The site on this toxin-antitoxin system antitoxin (TIGR02293 family) posed a problem of mixed chemistry. Its helices and loops set hydrophobic side chains among charges of both signs, so an antibody had to cover greasy surface without stranding polar groups away from water. All structures and outcomes described here were predicted by a model, and experiments might show different effects on binding.

Target sequence: MVALTGTGLVPKRRGKLVLKEQSSDILLGGRARFDDRISIYRLTEEGIPLTAIIKFVSSVPMLKDEQVLAKIIGLSERTLHRRLKTPDEPLNPEQSARAVRFAQVLAKAEDIFGSSEEAQEWMAKPAMGLDGHKPVDLLTNPIGFELVDEFLTRLEYGVYQ

Starting antibody Fv: VH: QVQLVQSGAEVKKPGASVKVSCKASGYTFTDYSINWMRQAPGQGLEWMGWILAKKGITKYADKFQGRVTFTLDTSISTAYMELSRLRSDDTAVYYCARTKYGVSQLDYWGQGTLVTVSS VL: DVVMTQSPLSLPVTLGQPASISCRSSQSLTLLDKVSFLHWYLQKPGQSPQLLIYKGSNRFSGVPDRFSGSGSGTDFTLKISRVEAEDVGVYYCMQGLHDPYTFGQGTKLEIK

This is the structural model for those sequences.
Amino acid sequence: MVALTGTGLVPKRRGKLVLKEQSSDILLGGRARFDDRISIYRLTEEGIPLTAIIKFVSSVPMLKDEQVLAKIIGLSERTLHRRLKTPDEPLNPEQSARAVRFAQVLAKAEDIFGSSEEAQEWMAKPAMGLDGHKPVDLLTNPIGFELVDEFLTRLEYGVYQ
Amino acid sequence: QVQLVQSGAEVKKPGASVKVSCKASGYTFTDYSINWMRQAPGQGLEWMGWILAKKGITKYADKFQGRVTFTLDTSISTAYMELSRLRSDDTAVYYCARTKYGVSQLDYWGQGTLVTVSS
Amino acid sequence: DVVMTQSPLSLPVTLGQPASISCRSSQSLTLLDKVSFLHWYLQKPGQSPQLLIYKGSNRFSGVPDRFSGSGSGTDFTLKISRVEAEDVGVYYCMQGLHDPYTFGQGTKLEIK
């Protein structure tokens, strides 16, 4: 199983902790943490600027496809093109929450598979454990997000079942 | 009125450290990041990194990794830059500037702090 | 590192005449074919830099409309339609997309 080999240990550096920058840190801007749900609520209620999402795209090649990006954040392609003229304006709470859900799943997959490239490859391809759906296609609604998140949790702890 | 006020000029010897302060006013400090730049005499601008004011997450340019540390005191809306093991080629004016969450344009700058490193 | 190349480096201009400054990057600064992470600053003599143009073409608050920015990808231009005495200083382009952020060498504008 490629997924099990992708969960190998990543050595931590000794002495001063060297914090690795994740693509999610670009999106969240130090304002929220995935394990602090009230911080996520506050961030999404304030709204995430489209520019934060666009910069996040620079580290996530699969989102460079505007059709995928628009689908993920809940905009039509036409609306996305219009919003790119005012990219500093925040997204609404629903759109912001969808962006956060994507980033959360991606960060979890990166941790499990050991690289951003492998995580994105997994997200873009049909997964047998998700009834043949692509993980990215499930993230368009809250139920689908829960399915992907639960699957990744089982993958992470599969040795202890 | 957005304002960034930096600490005064400093003279240091090689091998010493310097800590420059940048006090913000006129806006919600934790909504922005503070970027640090320097400009050697007669030279252009060089980006050193940023610190996110809310959580203290830092990004350092590789050139300065291991010698520079950014810190915050959010209770007084102040950012700090500390540069260690100073060399004569660290002589420069050091600037802080803010940027909004998710963007990279540096909209307001401090007045600059001259740091002179000489033996 | 992304190299930012400005041209010219020295720009003497007659008062009231137009000026144009080029900035070229070693990598594209435009995402989604629409959003450019290229910013322009002016450093007047004895002052800190101030933002003029952000994201290629947007004037910052308080910047006169004689300043305009254009371009995309790797090629960007700052134009001043009629140079005034207060426009003297060094102009820098900056890219804010690629790590590390980098500046051009600067263009010194002077009244001749």

HC and LC mark the binder's heavy and light chains, each numbered sequentially rather than by an antibody scheme.

## Candidate 1: HC Leu52His/Tyr101Thr

These substitutions replaced a leucine in CDR-H2 and a tyrosine in CDR-H3. The starting design could not be placed reliably on the target, so neither had assignable contacts. Predicted affinity fell, and the start was retained. The variant's placement was also uncertain, and the loss could not be pinned on either substitution.

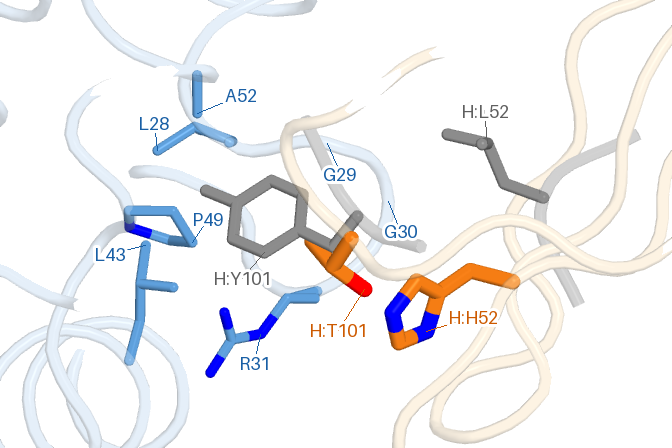
HC Leu52His/Tyr101Thr near target Leu28, Gly30, Arg31 and Pro49, with old side chains gray, new ones orange and target residues blue. Dashes in these pictures mark polar contacts in a single prediction; the text counts only contacts that most of the models share.

## Candidate 2: LC Leu32Ile

In CDR-L1, LC Leu32, whose partners were likewise undefined, became its isomer isoleucine. Predicted affinity hardly moved, and leucine stayed. No dependable pose emerged, but the result suggested that the branching of this hydrophobic side chain mattered little.

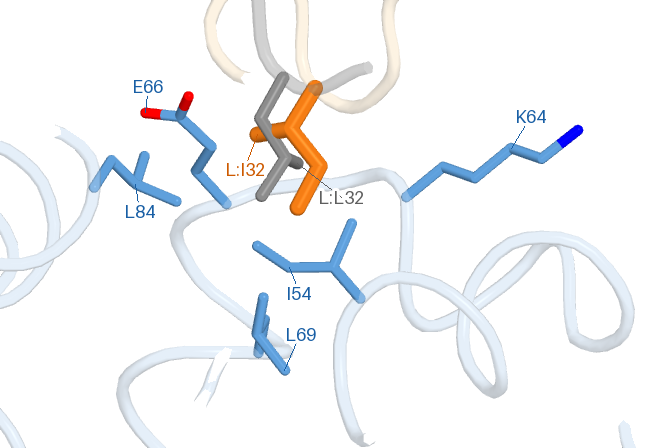
LC Leu32Ile with target Ile54, Lys64, Glu66, Leu69 and Leu84.

## Candidate 3: LC Leu32Asn

The same leucine became asparagine, similar in size but polar. This was a poorer predicted binder than the start and was dropped. Its pose remained unresolved, though the contrast with isoleucine pointed to a preference for hydrophobicity.

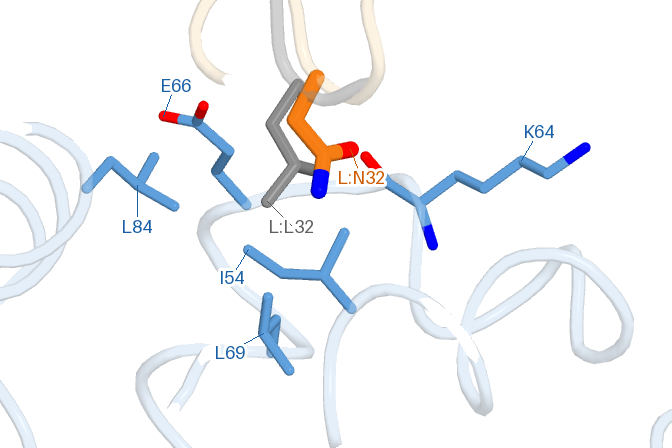
LC Leu32Asn with target Ile54, Lys64, Glu66, Leu69 and Leu84.

## Candidate 4: LC Lys34Leu

Further along CDR-L1, leucine replaced LC Lys34, another residue without established contacts. Predicted affinity fell, leaving the start as the best design so far. Losing the positive charge may have been responsible, but there was no trustworthy complex to check this against.

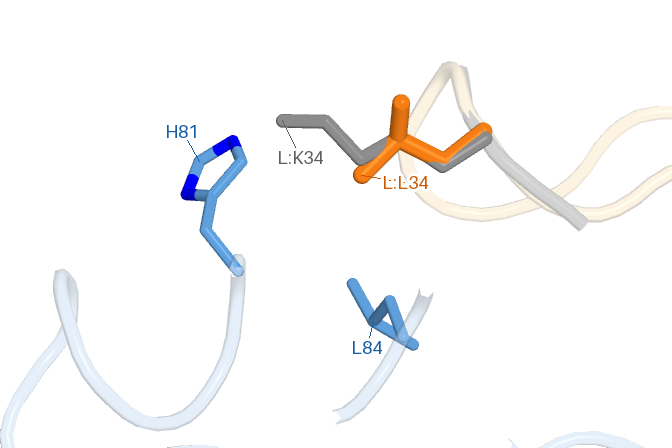
LC Lys34Leu beside target His81 and Leu84.

## Candidate 5: HC Leu52Asp

HC Leu52, still with no defined partners, was changed on its own to aspartate. The result was a better predicted binder and became the best design so far. The complex now had a credible pose, in which HC Asp52 lay against target Gly30 and formed a salt bridge with target Arg31. A short polar side chain probably suited this loop, where glycines leave the backbone accessible next to an arginine.

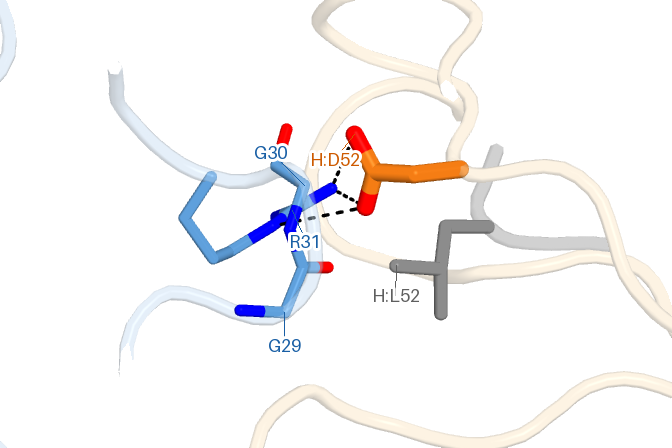
HC Leu52Asp beside target Gly29, Gly30 and Arg31.

## Candidate 6: LC Leu97Trp

LC Leu97 in CDR-L3, which rested against Lys55 and Ser58 on a target helix, became tryptophan. Predicted affinity fell sharply, and leucine was kept. The antibody could no longer be positioned with confidence, plausibly because the indole was too large for the space against the helix.

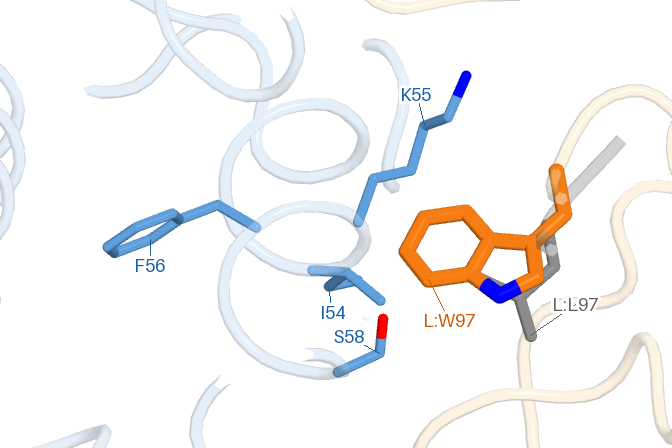
LC Leu97Trp with target Ile54, Lys55, Phe56 and Ser58.

## Candidate 7: HC Asp52Gln/LC Tyr101Thr

Glutamine replaced HC Asp52, the partner of target Gly30 and Arg31, while threonine replaced LC Tyr101, which lay along target Lys55 and hydrogen-bonded to it. Predicted affinity was about level with candidate 5, so neither was adopted.

HC Gln52 only grazed target Gly29 and Arg31, and LC Thr101 made no lasting contact. Elsewhere, LC Lys34 gained a salt bridge to target Glu66, and HC Tyr101 lost contact with target Ala52. The new bridge may have offset the losses, or the original contacts may have contributed little.

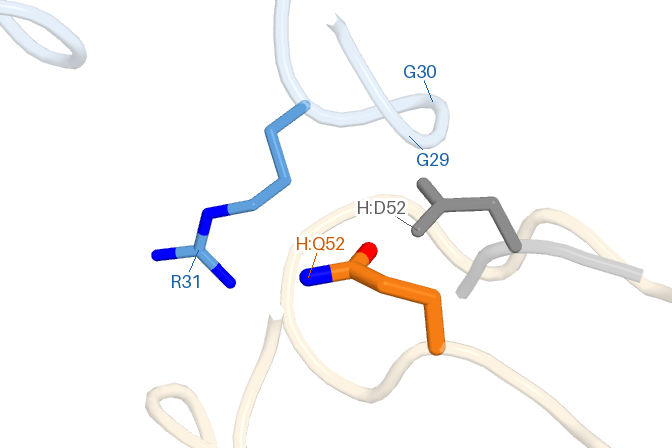
HC Asp52Gln beside target Gly29, Gly30 and Arg31.

## Candidate 8: HC Asp52Trp

Tryptophan next took the place of the aspartate that met target Gly30 and Arg31. This made a poorer predicted binder, and aspartate remained. With the pose uncertain again, the best clue was the series itself: aspartate and glutamine appeared in better designs than leucine, histidine or tryptophan, suggesting a preference for a polar side chain without a ring.

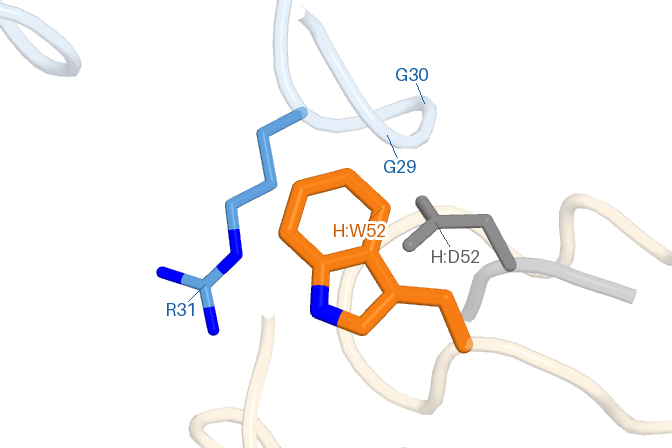
HC Asp52Trp beside target Gly29, Gly30 and Arg31.

## Candidate 9: LC Leu31Val

LC Leu31 in CDR-L1, which touched target Ile54 and Ser58, was shortened to valine. Predicted affinity rose markedly, making this the best design so far. Valine sat against target Ile54 and Val57, while LC Lys34 gained the bridge to target Glu66 and LC Lys55 lost contact with target Thr51. The smaller side chain may have let the loop settle better on the hydrophobic helix face. The bridge was not a clear explanation by itself, since candidate 7 also had it.

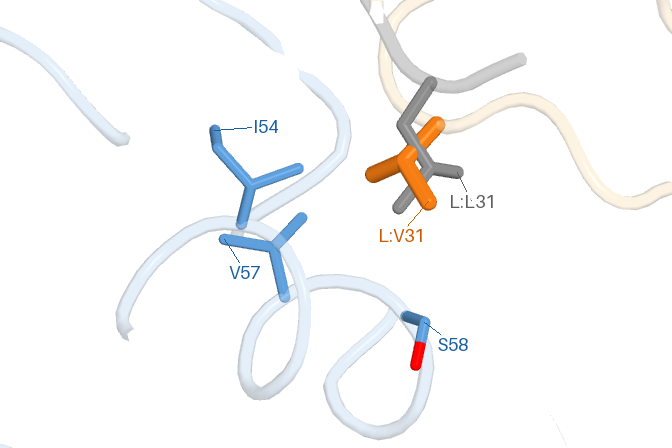
LC Leu31Val with target Ile54, Val57 and Ser58.

## Candidate 10: LC Leu32Lys

In this complex LC Leu32 nestled among target Val57, Lys64 and Leu84. Changing it to lysine gave a far poorer predicted binder, and candidate 9 stood. No reliable pose survived. A positive charge was probably unwelcome beside two hydrophobic residues and another lysine, in keeping with the isoleucine and asparagine results.

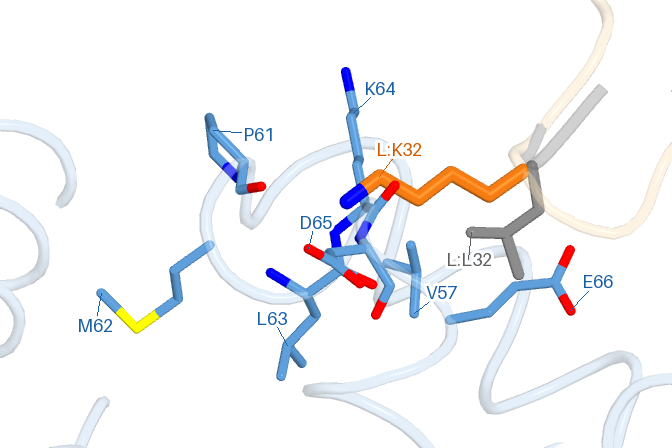
LC Leu32Lys laid onto the earlier design's pose, with target Val57, Leu63, Lys64 and Glu66.

## Candidate 11: HC Lys55His

Histidine replaced HC Lys55 in CDR-H2, which leaned on target Arg31 and paired with target Asp36. Predicted affinity was essentially unchanged, and the substitution was not carried forward. Histidine still touched target Arg31 and hydrogen-bonded to the backbone there and at Gly30, apparently an even trade for the salt bridge.

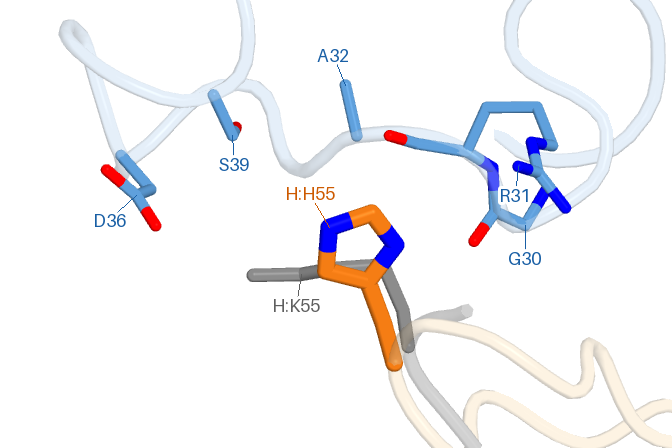
HC Lys55His with target Gly30, Arg31, Ala32 and Asp36.

## Candidate 12: HC Tyr101Leu/LC Asp99Glu

HC Tyr101 hydrogen-bonded to the backbone of target Leu27 and contacted target Leu28, Gly29, Arg31, Leu43, Ile48, Pro49 and Ala52. It became leucine, while LC Asp99, near the like charge of target Glu21, became glutamate. Predicted affinity fell, and both were discarded.

HC Leu101 reached only target Gly29 and Arg31, and LC Glu99 had no stable partner. HC Val103 and Gln105 gained contacts with target Asp88, but HC Ile57 left target Arg33, HC Lys59 lost its bridge to target Glu21, and HC Lys55 approached the positive target Arg42. Losing the tyrosine's broad contact was a likely cause, although the pair did not isolate it.

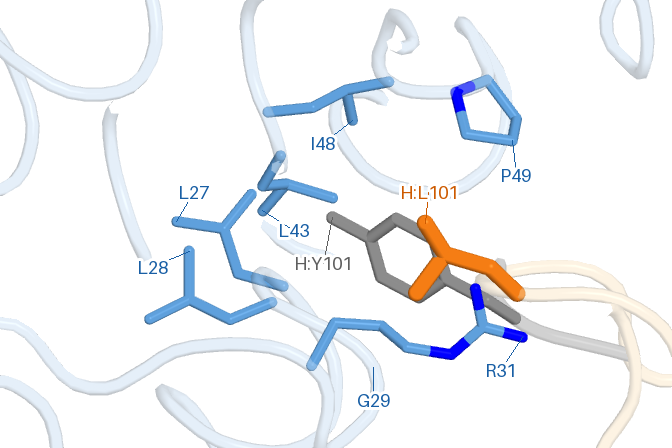
HC Tyr101Leu among target Leu27, Leu28, Arg31, Leu43, Ile48 and Pro49.

## Candidate 13: HC Lys55Ser/LC Gly96Trp

Serine replaced HC Lys55, the partner of target Arg31 and Asp36, and tryptophan replaced LC Gly96 in CDR-L3, which just brushed target Lys55. Predicted affinity rose over candidate 9, and both entered the best design so far.

HC Ser55 hydrogen-bonded to the backbone of target Gly30, whereas LC Trp96 still only brushed target Lys55. New backbone hydrogen bonds linked HC Asp31 to target Arg31 and HC Gly102 to target Ala52, the latter replacing a bond to target Thr51. HC Val103 met target Asp88, and HC Tyr101 left target Ala52. The gain may have come from this wider adjustment, and neither substitution could be credited alone.

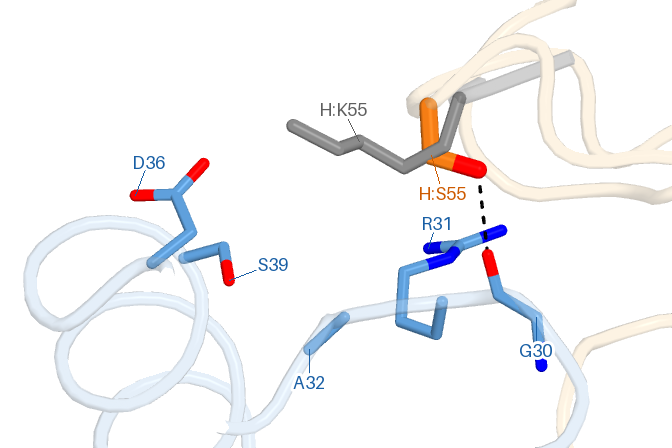
HC Lys55Ser with target Gly30, Arg31, Ala32 and Asp36.

## Candidate 14: LC Trp96Tyr

LC Trp96, in glancing contact with target Lys55, became tyrosine. Predicted affinity held roughly steady, and tryptophan stayed. The new residue made a backbone hydrogen bond with target Lys55, but contacts lapsed between HC Gln105 and target Asp88, LC Lys34 and target His81, and LC Tyr101 and target Lys55. Either aromatic seemed acceptable here.

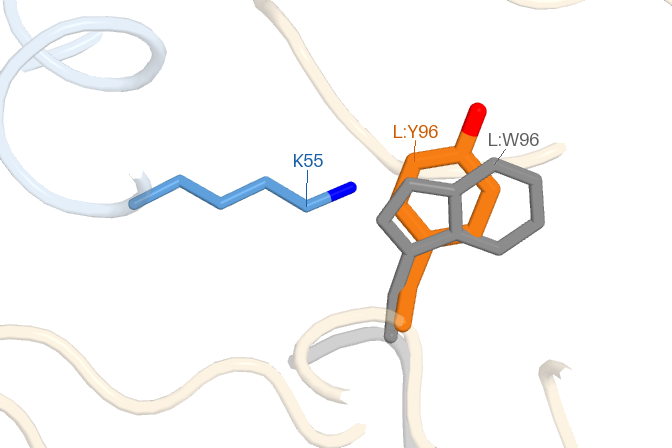
LC Trp96Tyr beside target Lys55.

## What the predictions favored

Candidate 13 ranked best overall and was a far better predicted binder than the start. It carried HC Leu52Asp/Lys55Ser and LC Leu31Val/Gly96Trp, and its interface was modelled with confidence.

Final sequence: VH: QVQLVQSGAEVKKPGASVKVSCKASGYTFTDYSINWMRQAPGQGLEWMGWIDAKSGITKYADKFQGRVTFTLDTSISTAYMELSRLRSDDTAVYYCARTKYGVSQLDYWGQGTLVTVSS VL: DVVMTQSPLSLPVTLGQPASISCRSSQSLTVLDKVSFLHWYLQKPGQSPQLLIYKGSNRFSGVPDRFSGSGSGTDFTLKISRVEAEDVGVYYCMQWLHDPYTFGQGTKLEIK

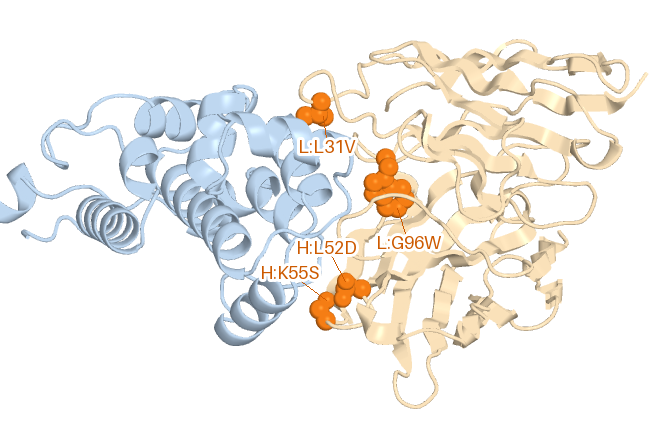
The whole final complex, with the target pale blue, the binder pale orange and side chains that differ from the start as orange spheres.

Against the target's Gly29 to Arg31 loop, the predictions favored a compact polar residue at HC 52, with aspartate pairing with the arginine, though glutamine was tolerated in a double substitution. HC 55 needed no positive charge, and serine there did well together with an aromatic at LC 96. Tyrosine at HC 101 reached across to the target's hydrophobic Leu43, Ile48 and Pro49, and both double substitutions that removed it lowered predicted affinity.

Along the target helices, the predictions favored modest aliphatic side chains: valine at LC 31, leucine or isoleucine at LC 32 and leucine at LC 97, flanked by LC Lys34 facing target Glu66. They disfavored tryptophan's bulk at HC 52 or LC 97, polar or charged residues at LC 32, and a hydrophobic replacement for LC Lys34.